A phenylalanine on one of the target's helices sat at one side of the binding site, with an aspartate and an arginine close by and leucines and serines beyond. The target was an anti-anti-sigma factor from Amycolatopsis, and the binder was a nanobody. Every structure and outcome here was computed, by predicting the complex and assessing its interface, and none was measured.

The target sequence was: MTALRAIWTTPDPRTLRGALSGDLDQVTGDDLLTELTAQLTPGLDDVRLDCGTLGHCDSYGLSILLMIARRVRASGANLHLDERPPELERLLHQTRTLDFLTARAPAE

The starting nanobody, numbered sequentially rather than by an antibody scheme, was: QLQLVESGGGLVQAGGSMRLSCAASGTLTPVLTGWHRQAPGKQRELVAKIIFGYIDYDDSVKGRFTISRDNTKNTVYLQMNSLKVEDTAVYYCAALVVTRTITYYWGQGTQVTVSS

Predicted starting complex, target first:
Amino acid sequence: MTALRAIWTTPDPRTLRGALSGDLDQVTGDDLLTELTAQLTPGLDDVRLDCGTLGHCDSYGLSILLMIARRVRASGANLHLDERPPELERLLHQTRTLDFLTARAPAE
Amino acid sequence: QLQLVESGGGLVQAGGSMRLSCAASGTLTPVLTGWHRQAPGKQRELVAKIIFGYIDYDDSVKGRFTISRDNTKNTVYLQMNSLKVEDTAVYYCAALVVTRTITYYWGQGTQVTVSS
């Protein structure tokens, strides 16, 4: 069991980036959702979660990602899940949630 | 548990329209609800889905099919316009529930037959 950490940065004025490490589960998920929500501002275009060092993501973790996507879109931004590990990629494809989680703006 | 009941299928001529309904009952709330179809001899394929009000369609039905939801009736609809013979299939309602586990629930299916 690995505690989740998120390192938040703003690489430009319209982008919020969170580098994730550790496990996303029922122990860690609510804190991630709270931290991300506190970072959201109306001027963001993109929220990028770097998942390259993300560990295990269970069913609770999936529900947290879905709620994150809802909140990011409600703020007017697009969510990105960068560097998805194979286990996460497989979960998102099998549940048919990946396109919802990574949807781009319609005008692209 | 979650139960899904499809209705509205039947026989329709090419170019016609048909509306399918999927009534959900039970204590679980799905995060995704959608429609799949399976033509004879083919694999089941996703046709349309709703996730928290976001909608996506298979390319083969875009512009002809519309998915919608009535939250007061806990029912999801598929409006099918400009029907083609290749739309002939059994149409299934499906719902994704995410709790301690990840479970897809399926309805019984309703036959849609499009004749020329």

In the starting model, the binder's CDR2 loop gathered around that phenylalanine, target F100. CDR1 and the framework met target R96, while CDR3 lay across target S59, L62 and T95.

The first mutant was Y54→Q, in CDR2, where the tyrosine had rested against target F100. It was predicted to bind worse than the start. No reliable pose emerged, but glutamine probably made a poor substitute for an aromatic ring beside the phenylalanine.

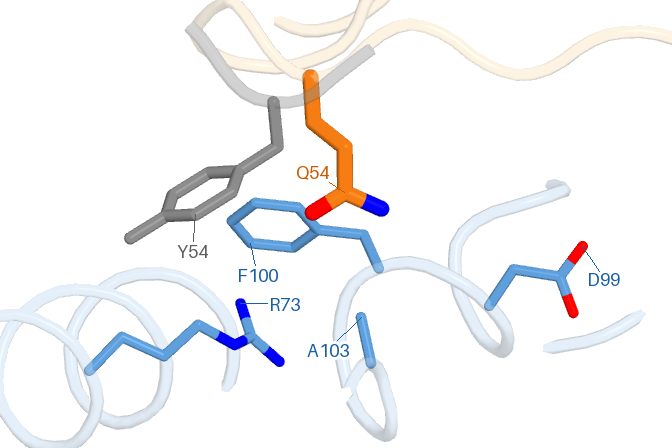
Binder Y54→Q, with the old side chain gray, the new one orange, and target R73, D99, F100 and A103 blue. Only one of the repeated predictions is pictured each time, with dashes for its possible hydrogen bonds; only those that persist from model to model count as bonds in the text.

In CDR1, V31→I lengthened a valine that only grazed target L66. The modelled interface deteriorated, and the binder could not be placed with confidence. Light contact may not have meant spare room.

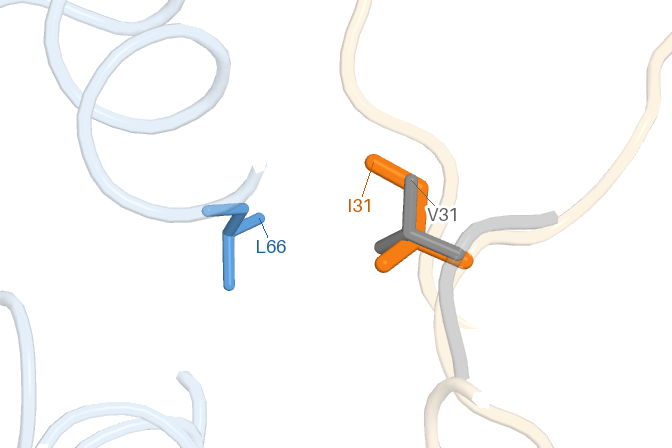
Binder V31→I beside target L66.

The swap F52→D replaced a CDR2 ring that lay against target L66, R70 and F100. Predicted binding was worse, with no dependable pose. Aspartate might in principle have paired with the arginine, but putting a charge against the greasy neighbours was probably too costly.

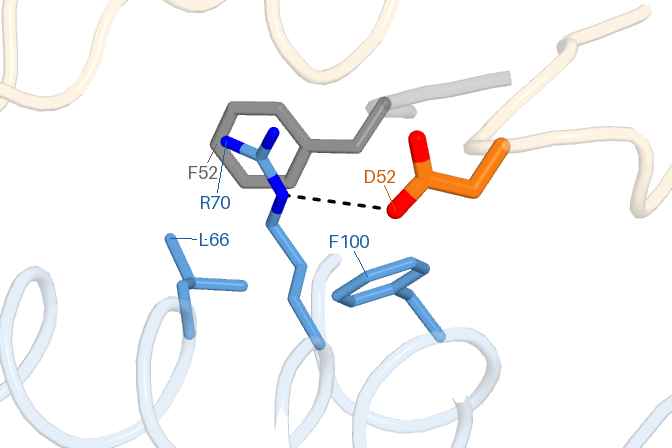
Binder F52→D with target L66, R70 and F100.

Over in CDR3, T99→E changed a residue whose backbone hydrogen-bonded to target S59. The prediction hardly moved, and the swap was not kept. The bond survived, as a backbone bond can under a different side chain, and binder V98 picked up contact with target S63.

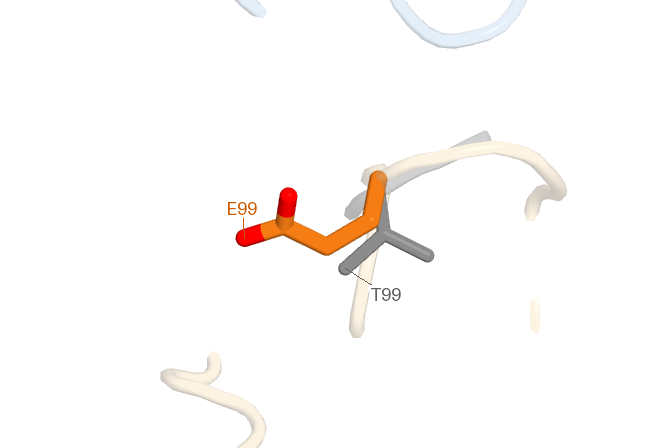
Binder T99→E, with no target residue near enough to draw.

Next came K49→R. This CDR2 lysine formed a salt bridge with target D99 and a hydrogen bond to the backbone of target R96. The mutant was predicted to bind worse, and its placement was uncertain. Since the charge was preserved, the likely problem was fitting arginine's broad, flat tip where a compact amine had been.

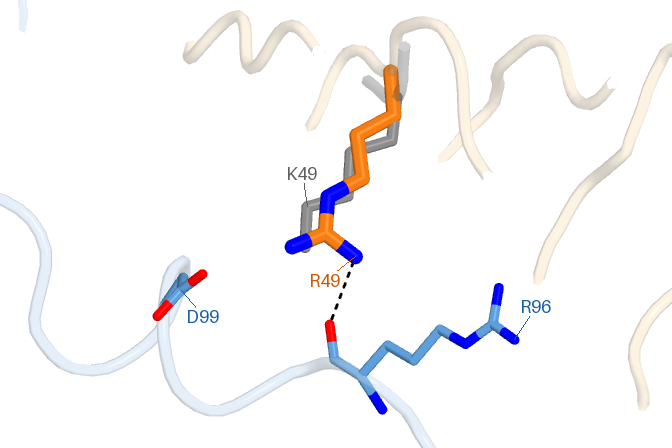
Binder K49→R with target R96 and D99.

With L32→Q, an amide replaced the CDR1 leucine that leaned on target R96. The modelled interface deteriorated, leaving no trustworthy pose. Arginine has a hydrocarbon stem beneath its charge, which may have preferred a nonpolar partner.

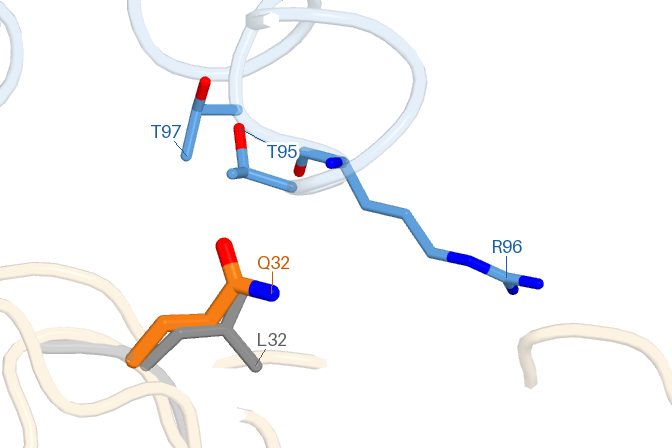
Binder L32→Q near target T95, R96 and T97.

Y104→N shortened a CDR3 tyrosine that both pressed against target T95 and hydrogen-bonded to its backbone. Binding was expected to be worse. The model settled on no clear arrangement; asparagine could still offer a hydrogen bond, but presumably lacked the ring's reach and surface.

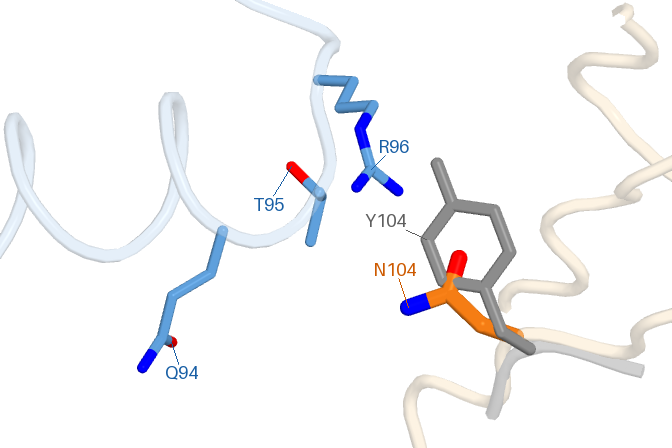
Binder Y104→N with target Q94, T95 and R96.

T99→I returned to the threonine whose backbone bonded to target S59. The modelled interface came out about level, so the start remained the best design so far. Isoleucine made no lasting target contact, and binder V98 traded target S59 for S63. The side chain at binder position 99 seemed to matter little.

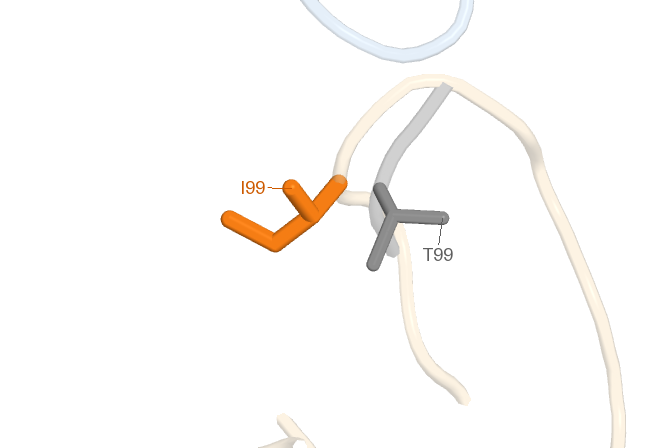
Binder T99→I, with no target residue within drawing range.

F52→V put a small branched residue in place of the ring touching target L66, R70 and F100. This mutant was predicted to bind worse and gave no convincing pose. Being hydrophobic was apparently not sufficient here.

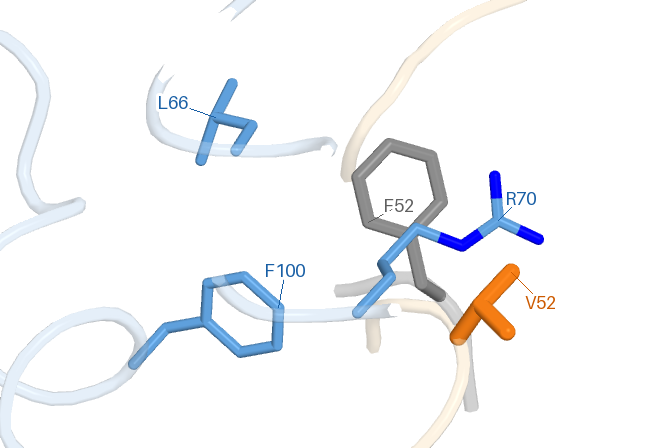
Binder F52→V laid onto the earlier design's pose, with target L66, R70 and F100.

Y54→W exchanged the tyrosine on target F100 for tryptophan. The modelled interface improved, and this became the best design so far. The new ring kept the contact with target F100 and also reached target D99 and A103. Taken with the glutamine result, that suggested a preference for a broad aromatic face.

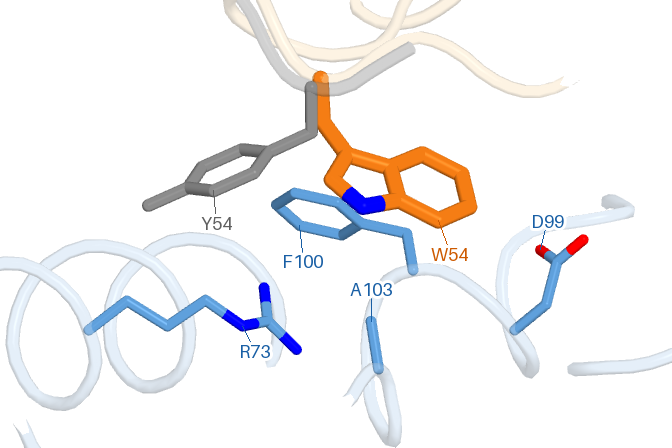
Binder Y54→W with target R73, D99, F100 and A103.

On that background, V31→W enlarged the CDR1 valine, which now sat against target L66. Predicted binding was far worse, and no credible complex formed. As with isoleucine, crowding was the likely cause, this time from a much bulkier group.

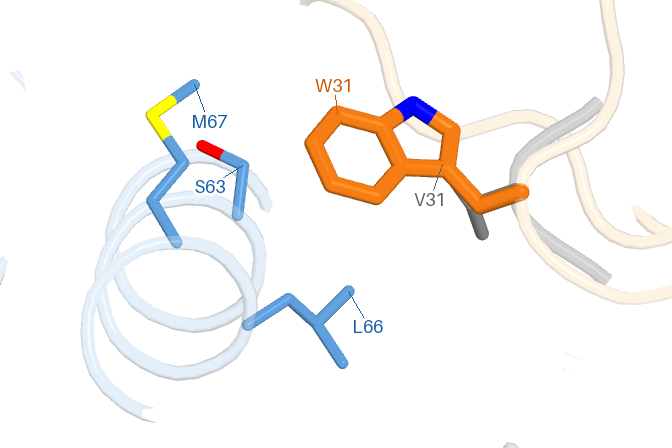
Binder V31→W near target S63, L66 and M67.

Y104→W altered the CDR3 tyrosine that lay on target T95 and bonded to its backbone. The mutant was predicted to bind better, and the swap was carried forward alongside Y54→W. Tryptophan hydrogen-bonded to the backbone of target Q94 instead and covered target T95 and R96, while binder V98 gained contact with target L62. The indole probably suited this spot by combining a wider surface with a hydrogen-bond donor.

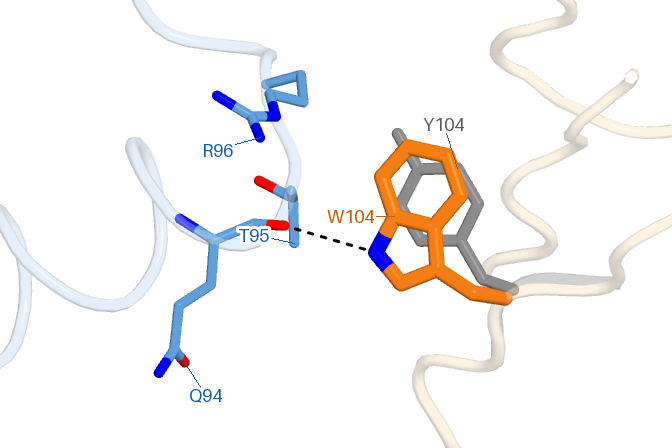
Binder Y104→W with target Q94, T95 and R96.

Back in CDR2, I51→T changed another neighbour of target F100. The modelled interface deteriorated sharply, with no secure pose to inspect. Threonine, smaller and more polar, probably left the phenylalanine less well covered.

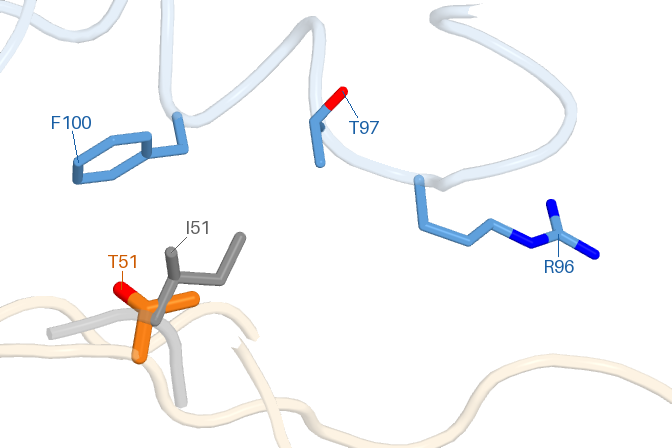
Binder I51→T laid onto the earlier design's pose, with target R96, T97 and F100.

G53→D added a side chain at a CDR2 glycine that had no consistent contact with the target. Predicted binding was essentially unchanged, and glycine stayed. The aspartate found no steady partner either, which may explain why a charge was tolerated between the loop's aromatic residues.

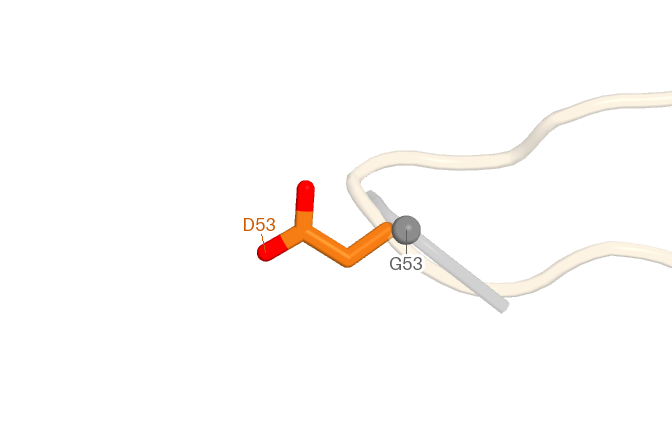
Binder G53→D, with no target residue close enough to show.

R100→G removed the side chain of a CDR3 arginine whose backbone bonded to target S59. The modelled interface held about even, and the swap was set aside. Glycine kept that bond, although binder V98 and T99 lost their contacts with the same serine. The arginine side chain appeared to contribute little.

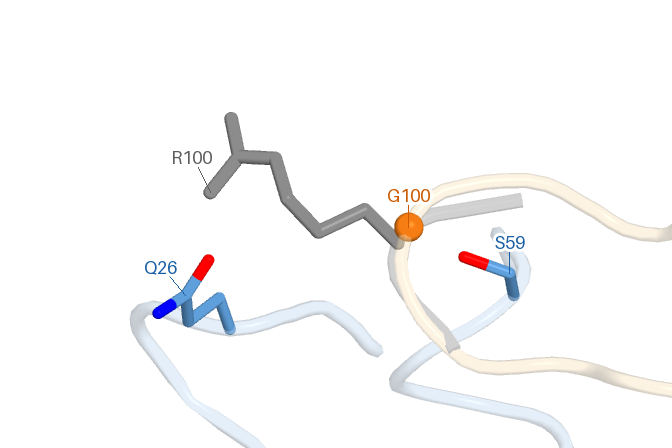
Binder R100→G with target Q26 and S59.

F52→V was then tried with both new tryptophans present, where the phenylalanine touched target R70 and F100. It was predicted to bind far worse than the best design so far. The pose was again unresolved, suggesting that the larger rings elsewhere could not stand in for this one.

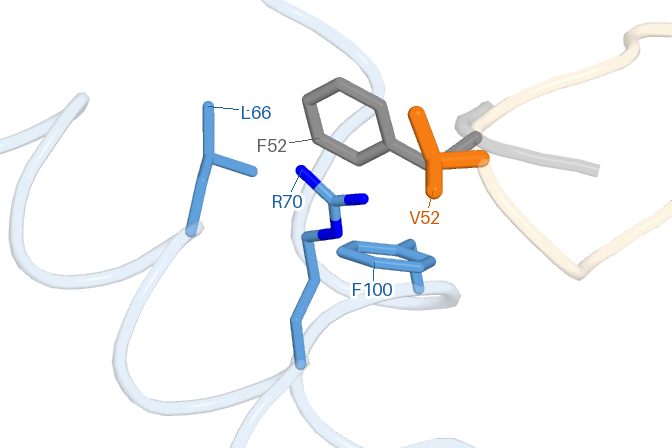
Binder F52→V overlaid on the earlier design's pose, with target L66, R70 and F100.

L96→H replaced a CDR3 leucine nestled against target T95. The modelled interface deteriorated greatly, and the binder's position became unclear. A rigid, polar imidazole may have fitted badly into a space that suited leucine.

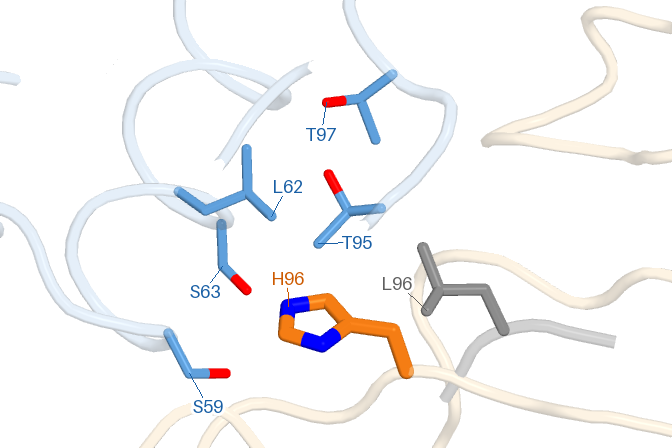
Binder L96→H with target S59, L62, S63, T95 and T97.

F52→L offered leucine in place of the ring on target R70 and F100. The mutant was expected to bind far worse. Leucine touched target L66 and F100 but not R70, and binder W54 lost target D99 while gaining R73. Together with aspartate and valine, this suggested that a flat ring was needed to span the target's R70 and F100.

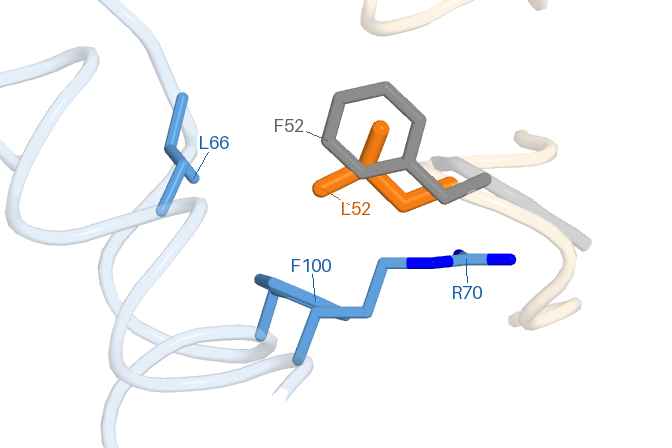
Binder F52→L with target L66, R70 and F100.

D56→A trimmed a CDR2 aspartate that sat close to another negative charge, target D99. The modelled interface improved, and the swap was kept. Alanine only brushed that aspartate, and binder V31 lost its contact with target L66, so the gain probably came from relieving repulsion rather than from new packing.

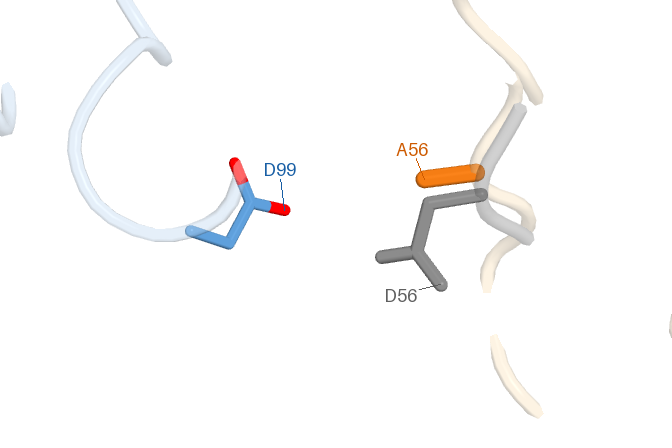
Binder D56→A beside target D99.

The best design overall thus carried Y54→W + D56→A + Y104→W. It was predicted to bind far better than the start, although confidence in its modelled interface was only moderate.

Its sequence was: QLQLVESGGGLVQAGGSMRLSCAASGTLTPVLTGWHRQAPGKQRELVAKIIFGWIAYDDSVKGRFTISRDNTKNTVYLQMNSLKVEDTAVYYCAALVVTRTITWYWGQGTQVTVSS

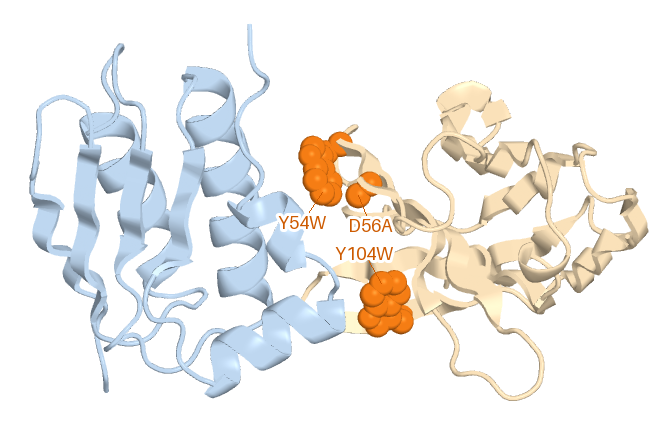
The whole final complex, with the target pale blue, the binder pale orange, and the side chains that differ from the start as orange spheres.

So what did this target want from a binder? Around target F100, the predictions favored a hydrophobic cluster from CDR2: isoleucine at 51, phenylalanine at 52 and tryptophan at 54. Near target D99, they favored lysine at binder position 49 for the salt bridge, and neutral alanine over an acid at 56. Along target Q94 to R96, they preferred leucines at binder positions 32 and 96, with a tryptophan at 104 that could both pack and donate a hydrogen bond. Binder V98 and I102 covered target S59 and L62, though neither was varied.

Binder positions 53, 99 and 100, which made backbone bonds or no steady contact, tolerated the swaps tried without benefiting. The changes to avoid, by these predictions, were extra bulk at binder position 31, arginine at 49, a negative charge facing target D99, and smaller or more polar residues in place of the rings and hydrophobic side chains that carried the interface.